Target, a Ner winged helix-turn-helix DNA-binding domain-containing protein: MNEKKRLKKQASQDWHRADIVAAIHKAGWTLRKLATHHGYKQATTLSVALDRPWPKGERIIASAIGVDPAIIWPSRYCVRNKE

Starting design, a 94-residue minibinder: SNEEEEGNRKALAIVRELRSIVRGYKKREPSDKRMRSLRSTVIKYANEIAKLVKSKQLKNVVDAILEVARETRSYRIAVGLFLRFLAILAEQLQ

Predicted starting complex, target first:
């Protein structure tokens, strides 16, 4: 019981939304530019990945930042028992 | 142009119908049977929408919906993604 709660607590160290957006900007992108680059009309489509798990949108954002998506959203890529 | 507008109008009606259906799934308890029904319904409707829309940007949102239907395992995550992408699609079709 405590082991699963500790794993969930560790996984809850997802980056804050503001820090993700800042990292995108530091990499030379904006959410809008990144979205249109990948064939979406507006930033709102890609922002879905900021709000909830969407693996493709997560890969797009993480690739632009230059890190693995699991670094940005540990909670979304956490294996339940780390088995 | 008129043909594209007519296709978009028909697509919007289908998007609105699918949004209503998915909202019904949101209220139901998850189950494997209900998840299979949700996937099948969304795939059927999304394929119809894809036949009607012409723009690459619209097709890309439909493709995102299809990808979720095929690959997302969590019932609640899938419902949430469907509703978000369908809302985006409806806005772009207006």
């Amino acid at each position: 019981m405590n082991e699963k709660k500790r794993l969930k607590k560790q996984a809850s160290q997802d980056w804050h939304r503001a820090d993700i957006v800042a990292a995108i900007h530091k990499a030379g992108w904006t959410l809008r530019k990144l979205a249109t680059h990948h064939g979406y009309k507006q930033a709102t489509t890609l922002s879905v990945a900021l709000d909830r798990p969407w693996p493709k949108g997560e890969r797009i954002i993480a690739s632009a930042i230059g890190v693995d998506p699991a670094i940005i959203w540990p909670s979304r890529y956490c294996v339940r028992n780390k088995e | 142009s008129n043909e594209e507008e007519e296709g978009n109008r028909k697509a919007l009606a289908i998007v609105r119908e699918l949004r209503s259906i998915v909202r019904g799934y949101k209220k139901r308890e998850p189950s494997d049977k209900r998840m299979r029904s949700l996937r099948s319904t969304v795939i059927k409707y999304a394929n119809e929408i894809a036949k009607l829309v012409k723009s690459k940007q619209l097709k890309n949102v439909v493709d995102a919906i299809l990808e979720v239907a095929r690959e997302t395992r969590s019932y609640r995550i899938a419902v949430g993604l469907f509703l978000r992408f369908l809302a985006i699609l409806a806005e772009q079709l207006q």

The site takes in the target's loop from G39 to Q42, helical residues T45 and V48, a loop from R52 to W54, and K56 just beyond. The binder faces it with helices 3 and 4. All structures and outcomes here are computed predictions, untested by experiment.

## Mutant 1

Problem: How does A64Q/F85D/I88V, spanning helices 3 and 4, affect the starting design?

Solution: It ranks far worse and is dropped. Originally, binder A64 grazes target W54, I88 meets target T45, and F85 lies against target T45, V48 and W54. The mutant cannot be placed reliably. Putting a charge where a ring sat may be responsible, but the substitutions are not separated.

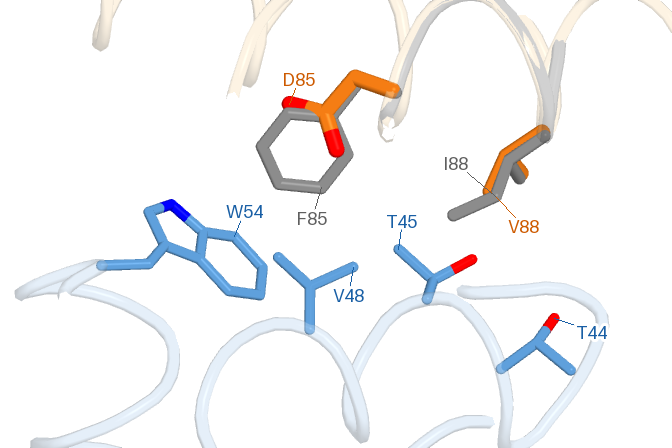
F85D/I88V laid onto the earlier pose near target T45, V48 and W54, with old side chains gray, new ones orange and target residues blue. Only one of the repeated predictions is pictured each time, with dashes for its possible hydrogen bonds; the description keeps to bonds found in a majority of the models.

## Mutant 2

Problem: What does E91S do in helix 4?

Solution: The predicted effect is positive, making this the best design so far. Neither glutamate nor serine touches the target consistently, so contacts do not explain the gain.

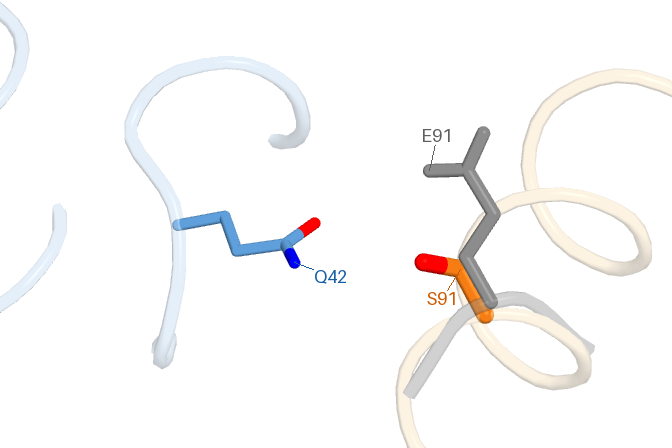
E91S near target Q42.

## Mutant 3

Problem: With S91 kept, does E67Q/I88H help or hurt?

Solution: It is expected to reduce affinity greatly. Beforehand, binder E67 in helix 3 rests against target K56, and I88 against target T45; afterwards the pose is uncertain. Losing a negative charge beside lysine could matter, as could fitting a polar ring into isoleucine's place.

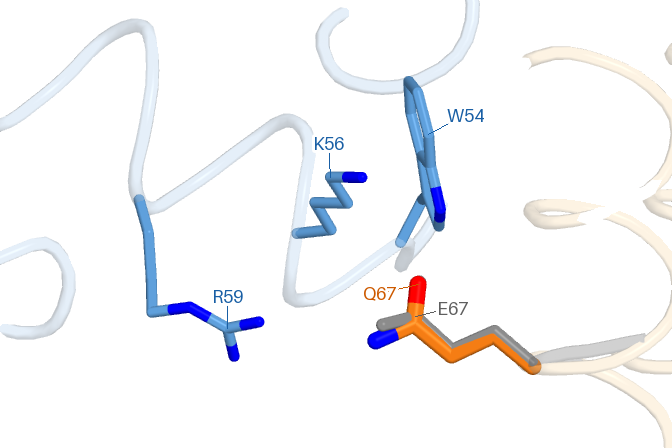
E67Q on the earlier pose, with target W54, K56 and R59.

## Mutant 4

Problem: What happens when I77K/L81E adds two charges to helix 4?

Solution: The mutant ranks much worse. Binder I77 normally touches target P53, and L81 touches target R52 and W54, whereas the mutant has no dependable pose. These rings and the arginine stem probably prefer nonpolar neighbours, though either substitution could be to blame.

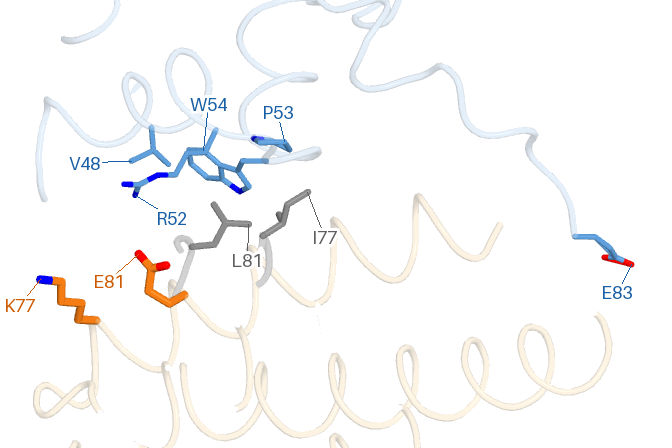
I77K/L81E near target V48, R52, P53 and W54.

## Mutant 5

Problem: How does E67T fare alone?

Solution: It is expected to be a much weaker binder, and its position on the target is unresolved. Threonine is short, branched and neutral, which suggests that glutamate's reach, charge or both matter beside target K56.

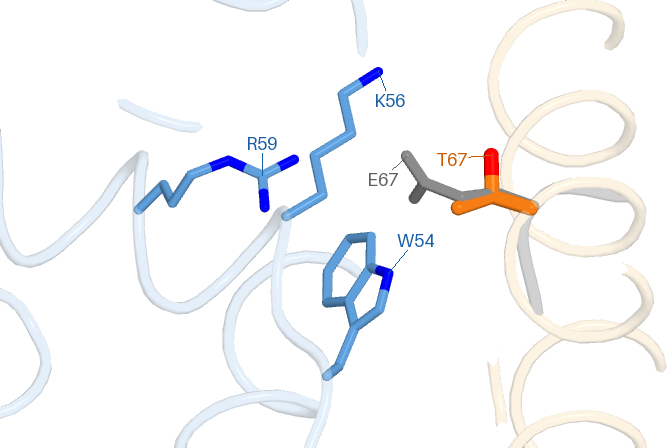
E67T on the earlier pose, with target W54, K56 and R59.

## Mutant 6

Problem: What follows from Q57H/R84K, in helices 3 and 4?

Solution: The pair is expected to enhance affinity and is carried forward. Binder Q57 touches only target K41, while the H57 ring also meets G39 and Y40. Binder K84 behaves like the arginine, lying against target V48 and R52, pairing with D51 and holding a positive charge near R52. Binder L81 also gains contact with target P53. Broader coverage of the loop by histidine is a plausible cause, although this mutant does not isolate it.

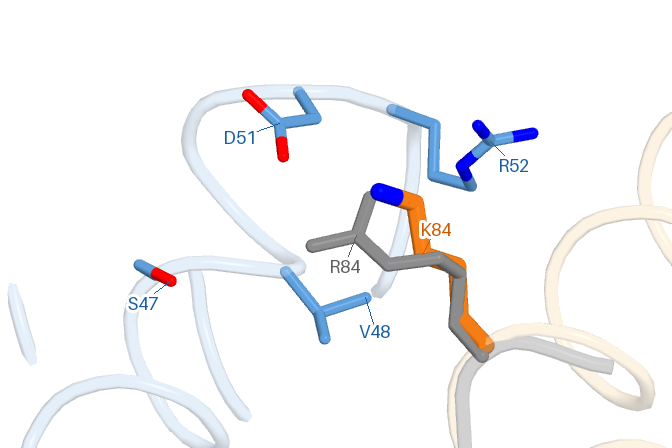
R84K among target S47, V48, D51 and R52.

## Mutant 7

Problem: How does helix 3 take H57Y/E67D?

Solution: The predicted effect is strongly negative. No reliable pose shows what becomes of the contacts with target G39 to K41 and K56. Tyrosine may be too bulky for the loop, or aspartate, though still acidic, too short for the lysine.

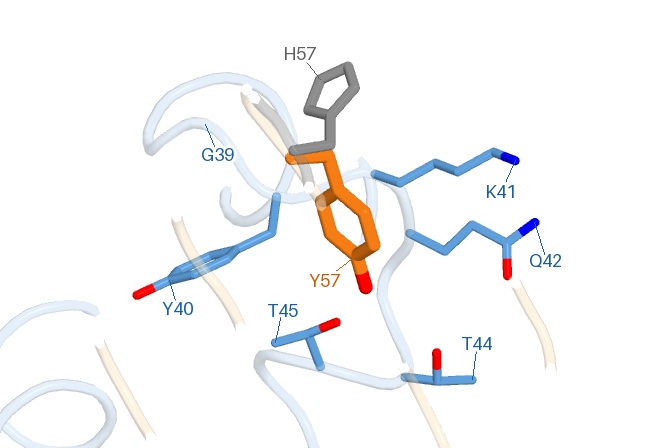
H57Y on the earlier pose, near target G39, Y40, K41 and Q42.

## Mutant 8

Problem: What does F85E do in helix 4?

Solution: It ranks far worse. In the best design so far, F85 presses against target V48 and W54; with glutamate, the binding arrangement is uncertain. Burying a charge against those nonpolar groups is probably costly.

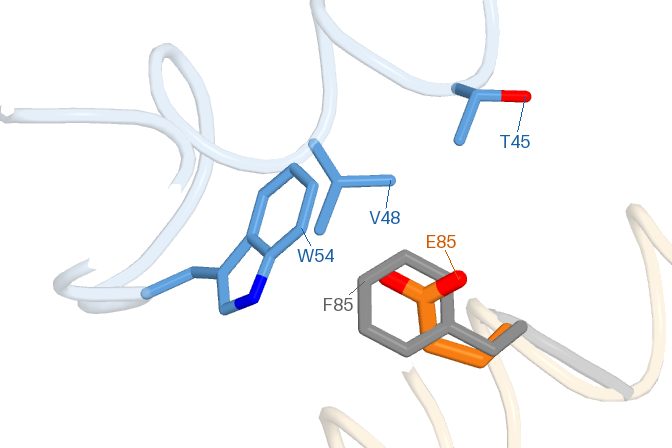
F85E on the earlier pose, with target T45, V48 and W54.

## Mutant 9

Problem: What if H57Q restores the original glutamine?

Solution: The mutant ranks worse, so histidine stays. Glutamine keeps target K41 but loses G39 and Y40. Because binder K84 is unchanged, this isolates a benefit from histidine, probably its wider contact with the loop.

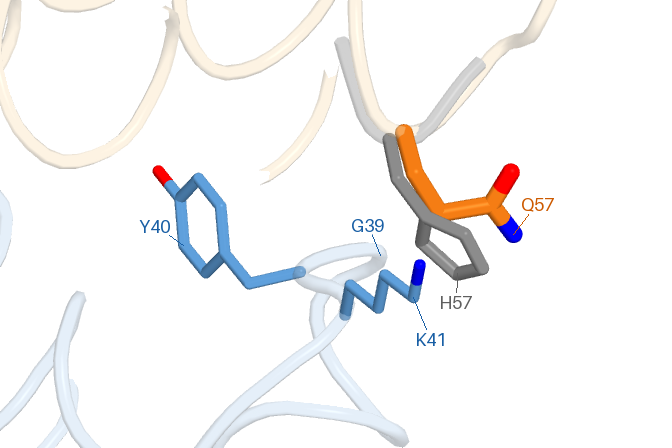
H57Q beside target G39, Y40 and K41.

## Mutant 10

Problem: How does V61G in helix 3 turn out?

Solution: It is expected to reduce affinity sharply. Binder V61 only brushes target T45, yet the mutant has no trustworthy pose. So light a contact hardly explains the loss; glycine may instead destabilize the helix or leave a cavity.

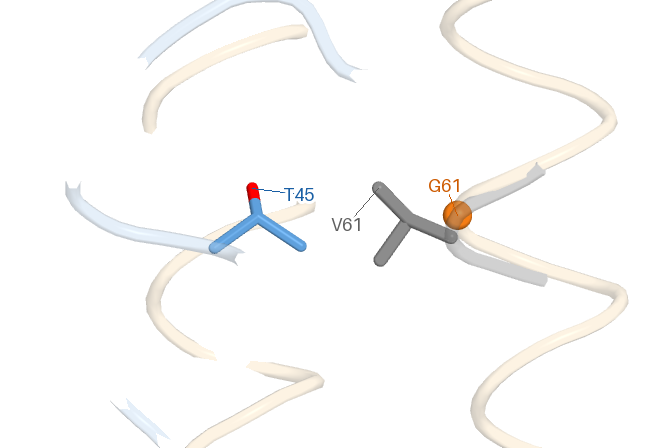
V61G on the earlier pose, near target T45.

## Mutant 11

Problem: What comes of F85L, which exchanges one hydrophobic side chain for another?

Solution: A much weaker binder is expected. Phenylalanine's fit against target V48 and W54 gives way to an uncertain pose. Hydrophobicity alone seems insufficient, perhaps because leucine lacks a broad, flat face.

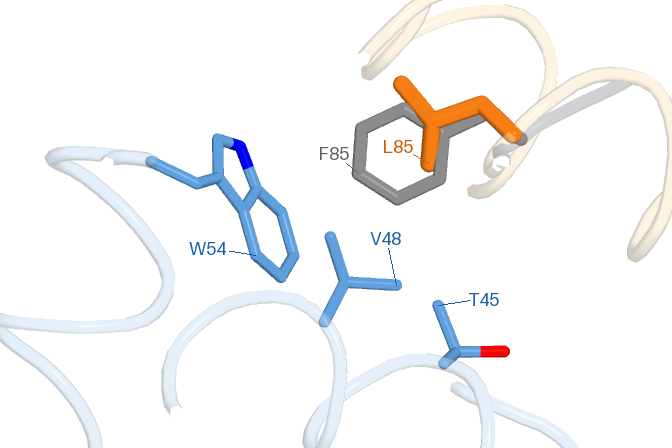
F85L on the earlier pose, with target T45, V48 and W54.

## Mutant 12

Problem: Where does F85T rank?

Solution: It ranks far worse, and cannot be positioned with confidence. Small, polar threonine probably cannot span target V48 and W54 as the ring does.

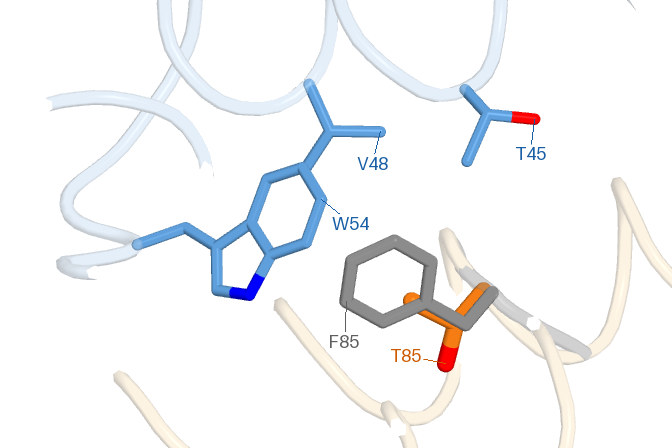
F85T on the earlier pose, with target T45, V48 and W54.

## Mutant 13

Problem: What about F85Y, which adds a hydroxyl to the ring?

Solution: The predicted effect is strongly negative, with no settled pose. The space beside target V48 and W54 may offer the hydroxyl too little room or no hydrogen-bond partner.

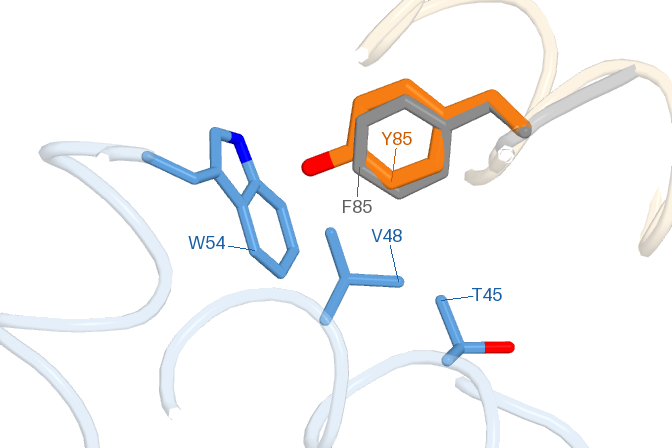
F85Y on the earlier pose, with target T45, V48 and W54.

## Mutant 14

Problem: How does the binder respond to K56T/F85M/I88M?

Solution: It ranks much worse. The binder's own K56, in helix 3, only skims target G39, while F85 and I88 cover target V48, W54 and T45. The new contacts are uncertain. Flexible methionines may fill this space poorly, but no single substitution can be blamed.

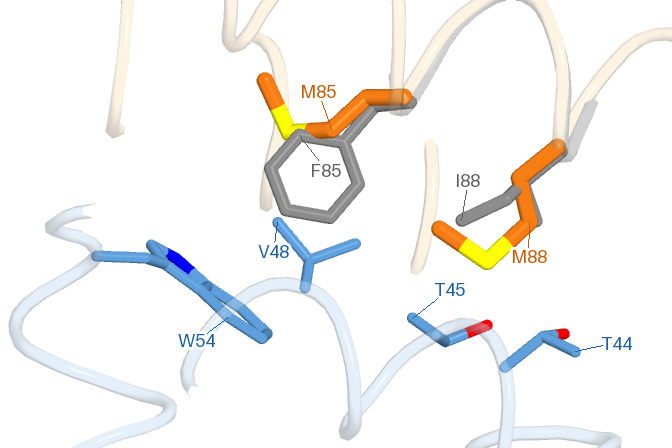
F85M/I88M on the earlier pose, with target T44, T45, V48 and W54.

## Mutant 15

Problem: What does N60T/V61A/E67I do to helix 3?

Solution: It is expected to reduce affinity greatly. Binder N60 ordinarily hydrogen-bonds to the backbone of target G39 and leans on Y40, with V61 near target T45 and E67 against target K56. The mutant lacks a credible pose. Losing the hydrogen bond, trimming valine and removing the charge could each contribute.

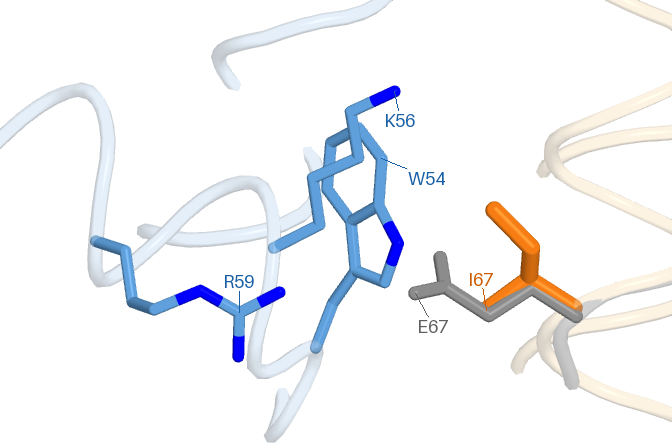
E67I on the earlier pose, with target W54, K56 and R59.

## Mutant 16

Problem: How does R28K/K84D/Q92L, in a loop and helix 4, fare?

Solution: It ranks better and becomes the best design so far. Binder K84 forms a salt bridge with target D51 but sits near positively charged R52. D84 pairs with R52 instead and still touches V48, plausibly turning repulsion into attraction. Binder L92 keeps glutamine's contact with target K41 and adds Q42. Loop position 28 makes no lasting contact either way. The credit cannot be divided among the three.

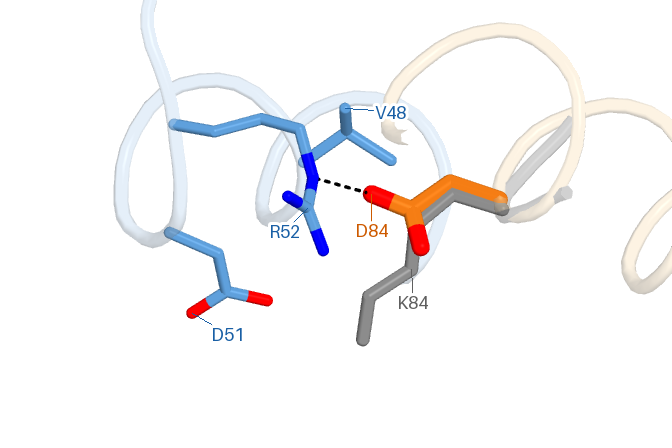
K84D with target V48, D51 and R52.

## Mutant 17

Problem: What happens when L81I moves a side-chain branch in helix 4?

Solution: The mutant is expected to be a far weaker binder and is dropped. L81 touches target R52, P53 and W54, whereas isoleucine keeps only R52. Binder A64 now meets target W54, and binder G80 makes a backbone hydrogen bond to target R52, but these apparently do not make up for leucine's fit.

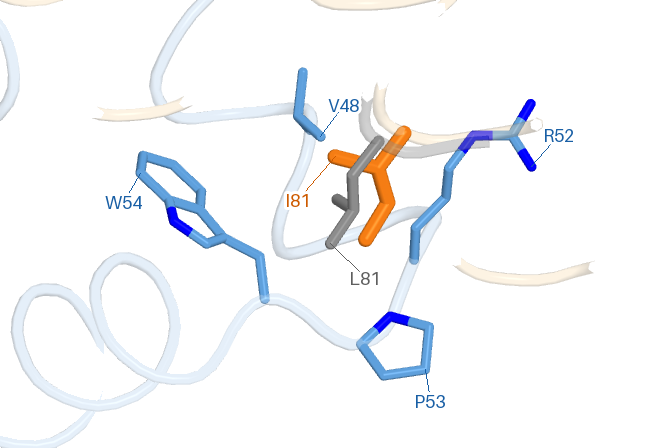
L81I with target V48, R52, P53 and W54.

## What this target wants

The overall best is mutant 16, which carries R28K/Q57H/R84D/E91S/Q92L relative to the start. It ranks far better than the starting design, and its interface is confidently predicted.

Final sequence: SNEEEEGNRKALAIVRELRSIVRGYKKKEPSDKRMRSLRSTVIKYANEIAKLVKSKHLKNVVDAILEVARETRSYRIAVGLFLDFLAILASLLQ

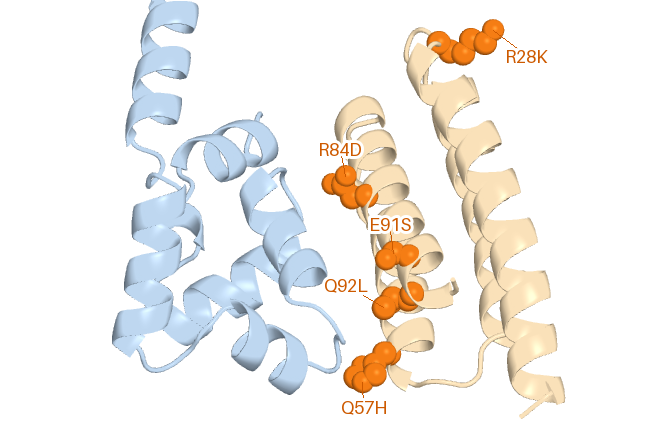
The final complex, with the target pale blue, the binder pale orange and side chains that differ from the start as orange spheres.

The predictions favor a closely fitted nonpolar face on binder helix 4: F85 against target V48 and W54, and L81 along target R52 to W54. Binder I77 and I88 flank them at target P53 and T45, though neither is tested alone.

Around this face, the favored binder has H57 at the target's K41 loop, although only the K41 contact persists in the final model, and a long, acidic E67 beside target K56. Support is less direct for binder N60 bonding to target G39, D84 pairing with target R52, and L92 against target K41 and Q42.

The predictions argue against charges on the nonpolar face, glycine at binder position 61, and shortening or neutralizing E67. They also discourage assuming that similar side chains are interchangeable, since F85Y, F85L and L81I each rank far worse.